Engineer: The target is the RNA-binding protein Hfq from Alphaproteobacteria: MADKQTSLQDLFLNALRKSKTPVTMFLVKGVKLQGIVTWFDNFSVLLRRDGQSQLIYKHAISTIMPSGPLDVEGIVDSIGENGSKNPGLQEIFLNAVRRQEENVTMFLVNGVMLQGGIVAFDLFCMLLQREGMSQLVYKHAVSTVQPAHPLNLADEQAAGDA

The starting antibody Fv is: VH: QVQLVQSGAEVKKPGASVKVSCKAFGYNFTHYAIHWVRQAPGQGLEWVGWIDPFKGKTRYAQKFQGRVTMTRDTSISTAYMELSRLRSDDTAVYYCARLNFNYDEITASWGQGTMVTVSS VL: DIQMTQSPSSVSASVGDRVTIACQASQYLFNALNWYQQRPGKAPQLLIYKASSLQSGVPSRFSGSGSGTDFTLTINSLQPEDFATYYCQQTLSYPWTFGGGTKLEIK

Co-folded model of the target and the binder:
């Protein structure tokens, strides 16, 4: 009954489940799992491979990468501009990256480095896209986000006051 | 096993356009971007842009913005690069390449190159 | 745009020699740097990615080192097939940019 606001995470996971797109799931401890998302709830994801199912707790996940292209335009459009959250530093920063279409380097807590553009985000996740390929990144797995070029935050504060 | 086969050499006059093709073999064409890189005779390499064959999304280097158009035909696994209003300094070998340096999936396959000569 | 400065522009060396090629970036790259080999009349071939990782099928006499702004390609015990032009490339941001190249010639 708490489905009034659709999250990036839920839209992405549901798209994977419906399309049966194979994924690679990277865990925070460096383990790589492969399979099809068949179910998920607030705390966990069910991954199936070769007729075997695994329950993976979301707190253990770094990223979820589809094995091929996934049409995310509908997801990005549904998230749109964030108008419901108070603008804190994280939201101002991530909106600046997204609106200025800035390429970033993300450093994960496990030492992995990712590169791409942030095309959407919600409370728990960011959607990273590079050259047409998307992956869902859990914020708890990220240590830093660094833009390729200096970011103009003053303009984003002015844009965010509307 | 991955192979990119490009169209043949072209000779053009200044002000004309050229369209180079790049046919992909040995992989799922829509799963990887195609990059275009050029090399003037005796010079270094210059990135032109990329196309995502799945949605047709493109990104171009600023110096080519407005003159380059990248397209694809997924039914024949072929990418295209068209360069308009040609100048003599557009004379180069034009390469298509499947380049991916993400995470743990590294690919780098290049076409054989297409020589485009622009002369009066 | 990130400028890539490669040195030397050419090197004359003999089979069996050790050669070092330098690449300097105008901005901090972390490890977002590749090395390519290009033989005359051929497309570039990837040798090294992420500054130091050897591409599959590339002989172990090739190695890459460095991080940040200063990077080095080293070729140990040159072979006849190694006489080519070498390019560094940054992949941190678009446009991707290449060094000016180092032509390795037989002495």
């Amino acid at each position: 009954m708490a489905d009034k606001q659709t999250s990036l995470q839920d839209l992405f996971l549901n798209a994977l489940r419906k399309s049966k797109t194979p994924v690679t799931m990277f865990l925070v401890k460096g383990v790589k799992l492969q399979g099809i998302v068949t179910w998920f709830d607030n705390f966990s994801v069910l991954l199936r491979r070769d007729g075997q199912s695994q329950l993976i707790y979301k707190h253990a996940i770094s990223t979820i990468m589809p094995s091929g292209p996934l049409d995310v335009e509908g997801i990005v459009d549904s998230i749109g501009e964030n108008g419901s959250k108070n603008p804190g530093l994280q939201e101002i920063f991530l909106n600046a990256v997204r609106r200025q279409e800035e390429n970033v380097t993300m450093f994960l807590v496990n030492g992995v480095m990712l590169q791409g553009g942030i095309v959407a985000f919600d409370l728990f996740c960011m959607l990273l896209q590079r050259e047409g390929m998307s992956q869902l990144v859990y914020k708890h797995a990220v240590s830093t986000v660094q833009p390729a070029h200096p970011l103009n935050l003053a303009d984003e504060q002015a844009a965010g006051d509307a | 096993q991955v192979q990119l086969v490009q169209s043949g050499a072209e000779v053009k006059k200044p002000g004309a356009s050229v369209k180079v093709s790049c046919k992909a073999f040995g992989y799922n064409f829509t799963h990887y971007a195609i990059h275009w890189v050029r090399q003037a005779p005796g010079q270094g390499l210059e990135w032109v842009g990329w196309i995502d064959p799945f949605k047709g999304k493109t990104r171009y280097a600023q110096k080519f913005q407005g003159r380059v158009t990248m397209t694809r035909d997924t039914s024949i696994s072929t990418a295209y690069m068209e360069l308009s209003r040609l100048r003599s300094d557009d004379t180069a070998v034009y390469y298509c390449a499947r380049l991916n340096f993400n995470y743990d999936e590294i690919t780098a396959s290049w076409g054989q190159g297409t020589m485009v000569t622009v002369s009066s | 745009d990130i400028q890539m400065t490669q040195s030397p522009s050419s090197v004359s060396a003999s089979v069996g020699d050790r050669v070092t090629i330098a690449c300097q970036a105008s901005q901090y790259l972390f490890n977002a740097l590749n090395w390519y080999q290009q033989r005359p009349g051929k497309a570039p071939q990837l040798l090294i990615y992420k500054a130091s990782s050897l591409q599959s099928g590339v002989p172990s006499r090739f190695s890459g080192s460095g991080s940040g702004t200063d990077f080095t390609l080293t070729i140990n015990s040159l072979q006849p097939e190694d006489f080519a032009t070498y390019y560094c490339q940054q992949t941190l941001s678009y446009p991707w940019t290449f060094g000016g190249g180092t032509k390795l010639e037989i002495k």

What does the site look like?

Analyst: It spans strands and loops. HC and LC mark the antibody's heavy and light chains, each numbered sequentially; other residues are the target's. HC His35, HC Trp50 and LC Tyr94 surround the loop residue Glu131. HC Tyr103 covers Phe26, Val112 and Leu114 on the strands, while HC Phe54 rests against Pro69 and Asp71. All structures and binding effects here are computed, not measured.

Engineer: What comes of HC Thr30Asn with HC Ala33Pro?

Analyst: The pair ranks far worse than the start. The original residues only graze Pro69 and Glu131, respectively, and the variant has no reliable pose. Proline may distort CDR-H1.

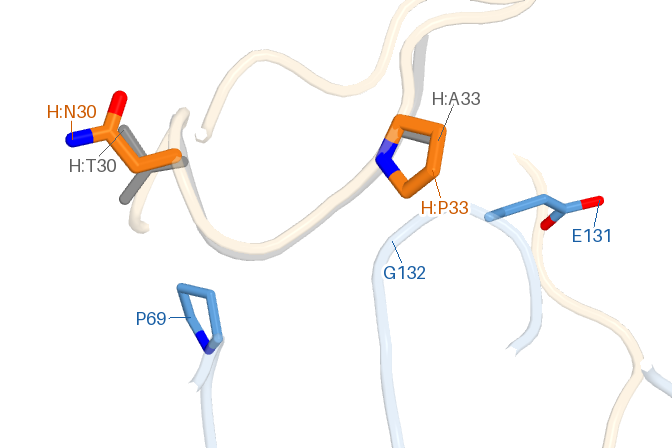
HC Ala33Pro and HC Thr30Asn overlaid on the earlier pose, with old side chains gray, new ones orange, and target Pro69, Glu131 and Gly132 blue. Throughout, dashed lines are the polar contacts of just the one model drawn; the text goes by what most predictions agree on, which may be fewer bonds.

Engineer: And HC Phe54Val with LC Asn31Trp?

Analyst: Binding is predicted to be much weaker, with no dependable placement. Valine may cover Pro69 less well, or tryptophan may crowd Met113, which the asparagine only brushes.

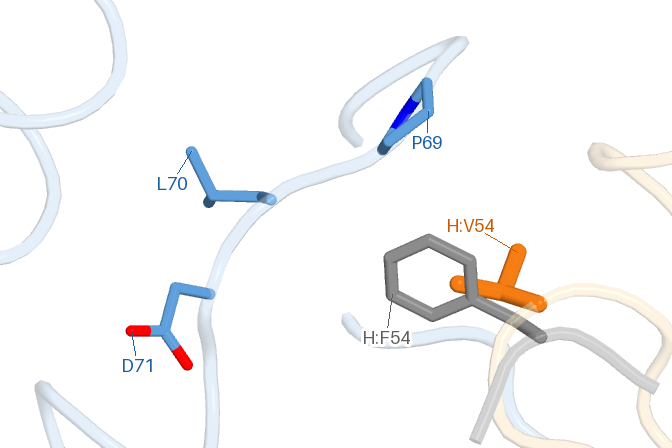
HC Phe54Val beside target Pro69, Leu70 and Asp71.

Engineer: How about HC Phe54Tyr, HC Tyr103Phe and LC Ala32Thr?

Analyst: They are far inferior by the score. They add a hydroxyl near Pro69, remove one from the ring covering Phe26, and add bulk near Gln115. Without a trustworthy pose, the cause is unclear.

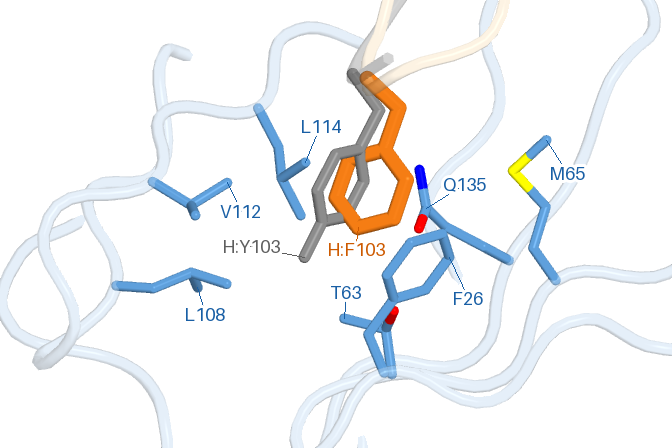
HC Tyr103Phe with target residues including Phe26, Val112 and Leu114.

Engineer: What if HC Tyr103Phe accompanies HC Phe54Thr?

Analyst: That also ranks far worse, and its placement is uncertain. Small, polar threonine may poorly replace the ring against Pro69, though the lost HC Tyr103 hydroxyl could matter too.

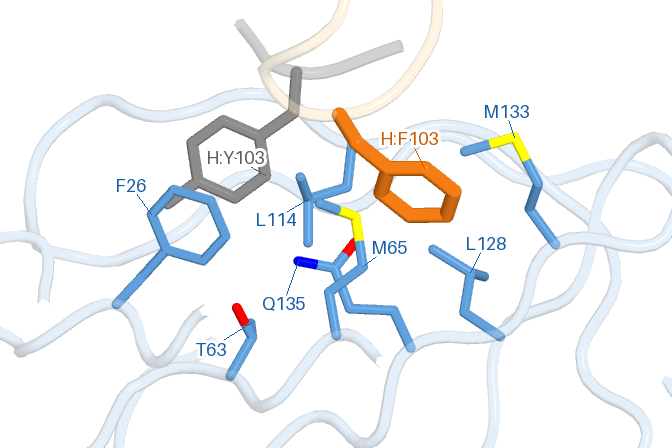
HC Tyr103Phe with target residues including Phe26, Met65 and Leu114.

Engineer: What about LC Tyr94Phe and LC Trp96Gln in CDR-L3?

Analyst: This variant is predicted to bind much more weakly. No clear pose emerges, but phenylalanine lacks the hydroxyl for hydrogen bonding to Glu131, and glutamine removes a ring beside Arg130 and Glu131.

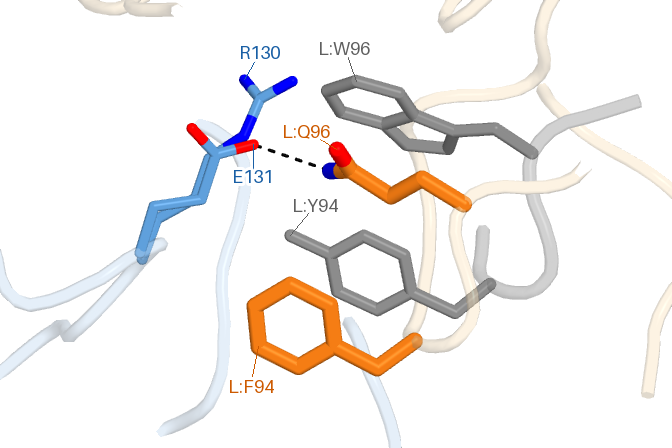
LC Tyr94Phe and LC Trp96Gln near target Arg130 and Glu131.

Engineer: How do HC Asn102Ser, HC Tyr103Phe and LC Tyr94Pro fare?

Analyst: They rank far worse, with no settled pose. HC Asn102 only skims Gln115, so altering the two interface tyrosines seems the likelier cause. Proline cannot reproduce the side-chain bond to Glu131.

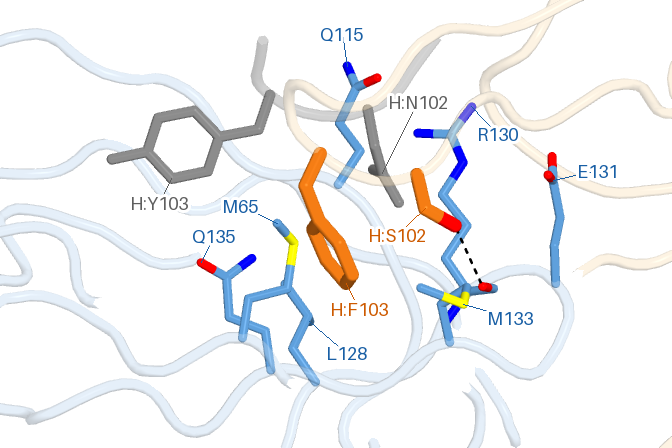
HC Tyr103Phe and HC Asn102Ser with target residues including Met65, Gln115 and Met133.

Engineer: And HC Thr30Trp, HC Trp50Lys and LC Asn31Lys?

Analyst: By the score, this step is far inferior. Lysine might seem to suit acidic Glu131, but probably cannot replace the broad face of HC Trp50. The new contacts are too uncertain to tell.

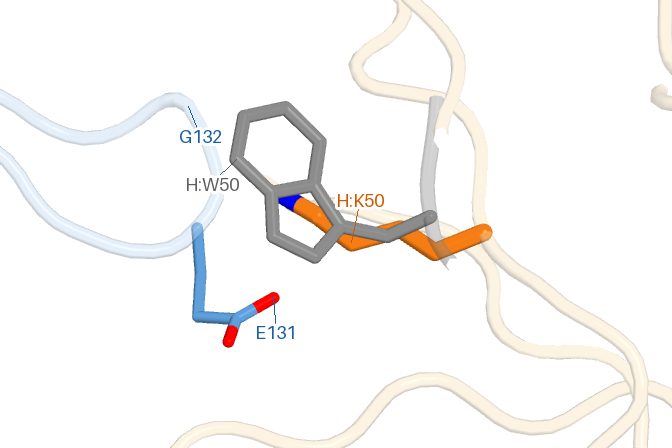
HC Trp50Lys beside target Glu131 and Gly132.

Engineer: What happens with LC Asn31Ile and LC Trp96Tyr?

Analyst: The pair ranks better and becomes the best design so far. Both old residues make only glancing contact. Isoleucine now packs against hydrophobic Met113, while tyrosine lies against Glu131 and hydrogen bonds to it and Arg130. Either could explain the gain. Among other shifts, LC Lys50 bonds to the Met113 backbone and LC Phe30 trades Met113 for Thr105.

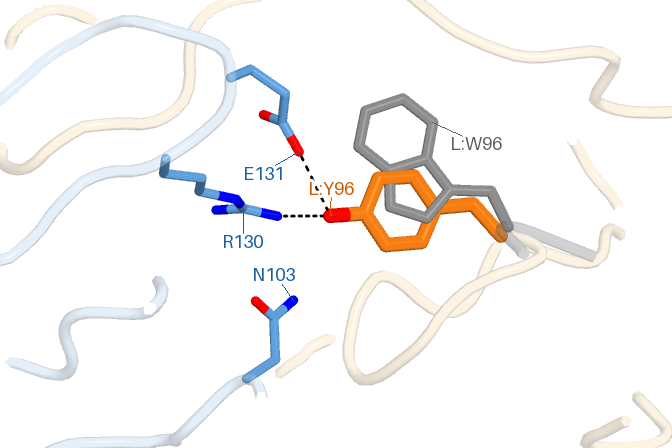
LC Trp96Tyr with target Asn103, Arg130 and Glu131.

Engineer: From there, what do HC His35Asn and LC Ile31Leu do?

Analyst: Predicted binding is much weaker, and the pose is unresolved. Asparagine may lose histidine's packing against Glu131, while leucine changes the branching beside Met113.

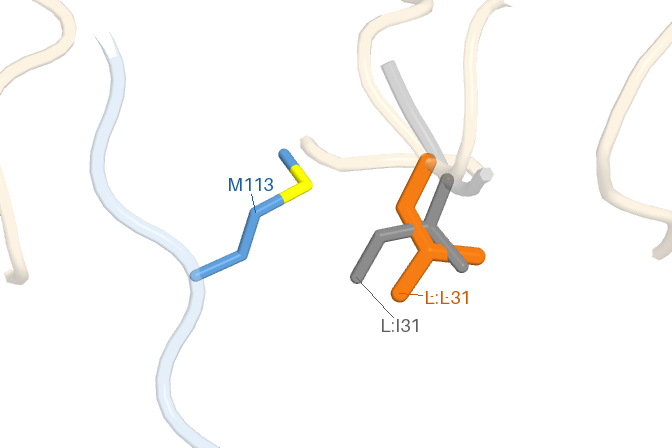
LC Ile31Leu beside target Met113.

Engineer: And LC Ala32Gly with LC Tyr96Trp?

Analyst: They rank far worse, without a reliable pose. Restoring tryptophan presumably forfeits tyrosine's bonds to Arg130 and Glu131, and glycine may loosen CDR-L1 near Met113 and Gln115.

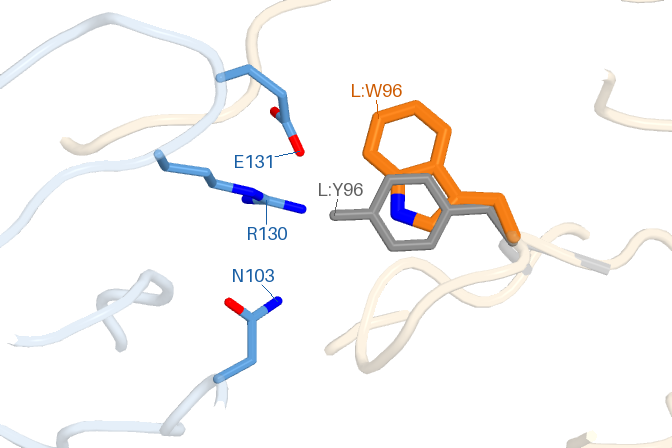
LC Tyr96Trp overlaid on the earlier pose, with target Asn103, Arg130 and Glu131.

Engineer: What about HC Asp104Gly with LC Thr91Asn?

Analyst: This design is superior by the score, so both mutations carry forward. Glycine gives up a salt bridge to Lys32 and most contact with Phe26, while LC Asn91 keeps the backbone hydrogen bonds with Gln115 and Arg130. These contacts do not explain the gain.

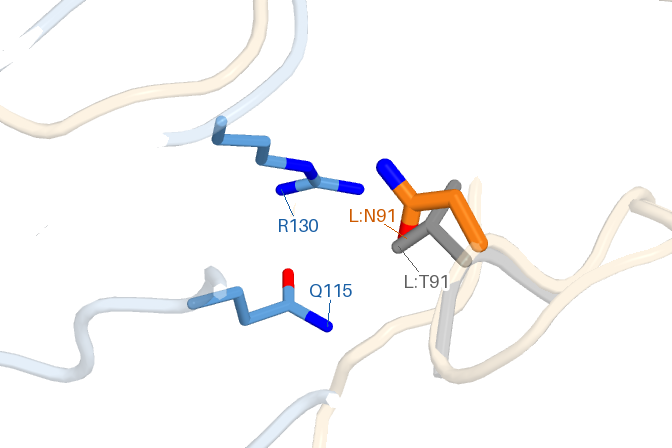
LC Thr91Asn near target Gln115 and Arg130.

Engineer: How do HC Asp52Gln and HC Asn102Asp compare?

Analyst: They rank worse. Glutamine extends contact from Gly132 to Glu131 and Met133, and HC Asp102 turns a faint contact with Arg130 into a salt bridge. LC Phe30 loses Thr105, however, and burying polar groups may cost more than the new contacts repay.

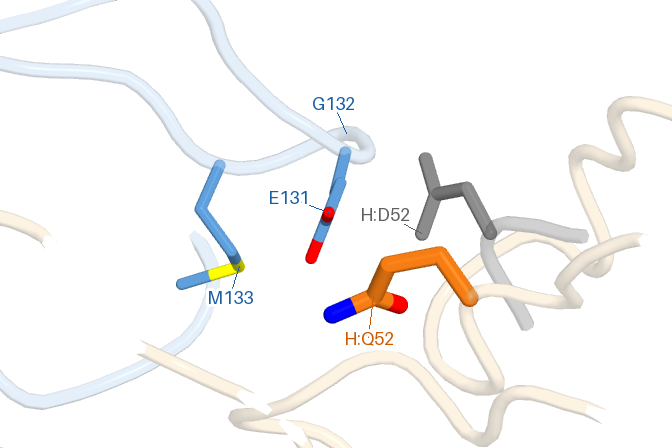
HC Asp52Gln with target Glu131, Gly132 and Met133.

Engineer: And HC Trp50Arg with HC Phe54Thr?

Analyst: That variant is predicted to bind far more weakly and cannot be placed with confidence. CDR-H2 loses its rings against Glu131 and Pro69, and a positive charge apparently does not compensate.

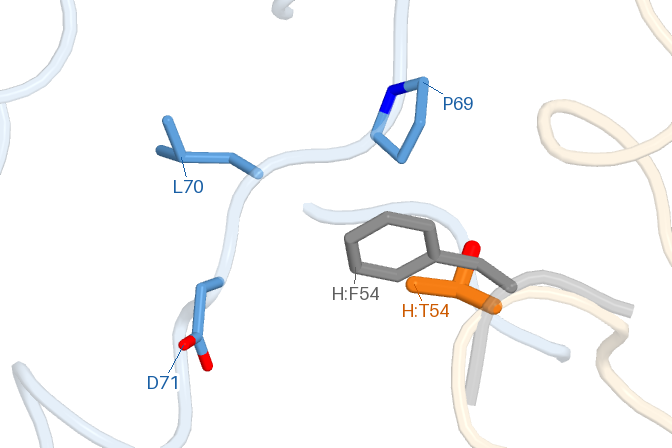
HC Phe54Thr overlaid on the earlier pose, with target Pro69, Leu70 and Asp71.

Engineer: What follows from HC Ala33Lys and HC Asn102Ile?

Analyst: The result is far inferior by the score, with an uncertain pose. HC Ala33 sits against Glu131 in the best design so far, so lysine may not fit. Isoleucine also removes a polar group near Arg130 and Met133.

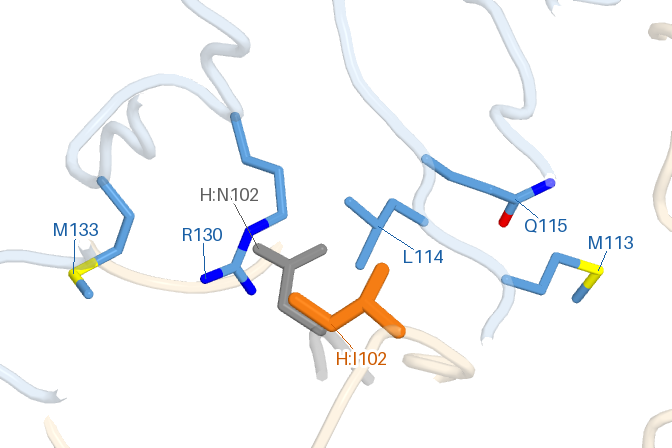
HC Asn102Ile with target residues including Gln115, Arg130 and Met133.

Engineer: How about HC Phe54Leu and LC Ile31Leu?

Analyst: They rank far worse. LC Leu31 still packs against Met113, but HC Leu54 scarcely reaches Pro69, and LC Phe30 loses Thr105. The missing ring is a plausible cause, though it is not isolated.

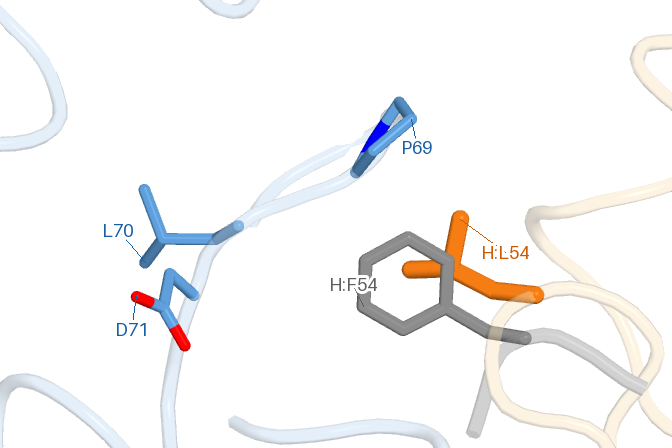
HC Phe54Leu beside target Pro69, Leu70 and Asp71.

Engineer: What of HC Asp52Tyr, HC Ile106Val and LC Phe30Tyr?

Analyst: The design is predicted to bind more tightly, and all three are kept. HC Tyr52 spans Glu131, Gly132 and Met133, where aspartate meets only Gly132. Glutamine has the same reach in a worse-ranked variant, so any benefit here may come from the ring. LC Tyr30 retains Thr105, Phe107 and Gln146, and neither residue at HC 106 makes lasting contact. Nearby, HC His31 moves its hydrogen bond from the Ser67 backbone to that of Pro66, HC Phe54 gains Leu70, and HC His35 loses its bond to Glu131.

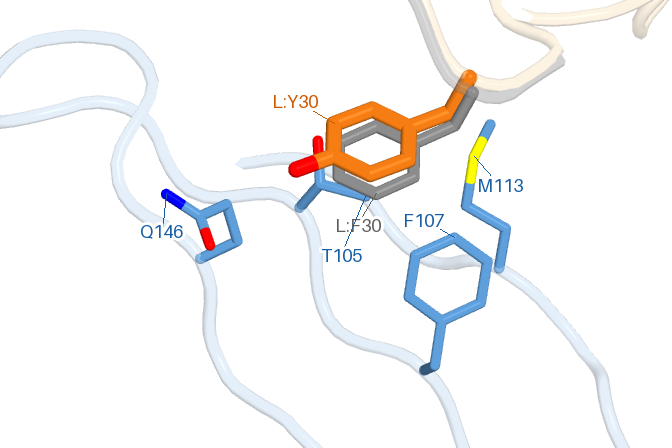
LC Phe30Tyr with target Thr105, Phe107, Met113 and Gln146.

Engineer: And HC Leu99Asp, LC Ile31Thr and LC Ser93Asp?

Analyst: That step ranks far worse. LC Asp93 hydrogen bonds to Asn103 and His149, where serine only brushes Ala148 and His149. But HC Asp99 brings negative charge near Glu131 from a position previously out of contact, and threonine largely releases Met113. Repulsion and lost packing probably outweigh the new bonds.

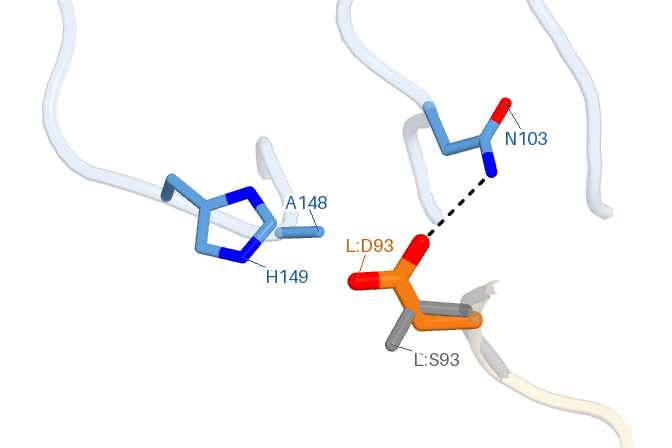
LC Ser93Asp with target Asn103, Ala148 and His149.

Engineer: Which design is best overall?

Analyst: It combines HC Asp52Tyr, HC Asp104Gly and HC Ile106Val with LC Phe30Tyr, LC Asn31Ile, LC Thr91Asn and LC Trp96Tyr. It ranks far better than the start, with a confidently predicted interface.

Its sequence is: VH: QVQLVQSGAEVKKPGASVKVSCKAFGYNFTHYAIHWVRQAPGQGLEWVGWIYPFKGKTRYAQKFQGRVTMTRDTSISTAYMELSRLRSDDTAVYYCARLNFNYGEVTASWGQGTMVTVSS VL: DIQMTQSPSSVSASVGDRVTIACQASQYLYIALNWYQQRPGKAPQLLIYKASSLQSGVPSRFSGSGSGTDFTLTINSLQPEDFATYYCQQNLSYPYTFGGGTKLEIK

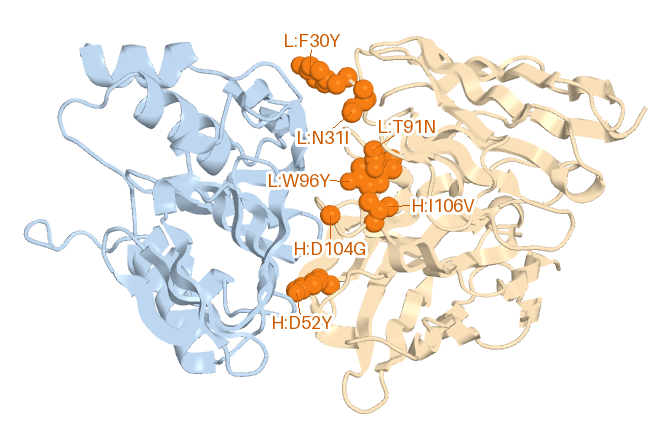
The final complex, with the target pale blue, the binder pale orange and mutated side chains as orange spheres.

Engineer: What does this target want from a binder?

Analyst: The predictions favor enclosing the Arg130 to Met133 loop with rings and neutral hydrogen-bonding groups: HC His35, HC Trp50, HC Tyr52, LC Tyr94 and LC Tyr96, beside a small HC Ala33. They also favor HC Phe54 on Pro69 and Leu70, HC Tyr103 on the Phe26 patch, an aromatic at LC 30 over Phe107, and LC Ile31 on Met113.

They disfavor replacing those rings with smaller or charged side chains, putting acid near Glu131, and sacrificing packing for extra polar contacts. Since every step combines mutations, these preferences remain inferences about individual positions.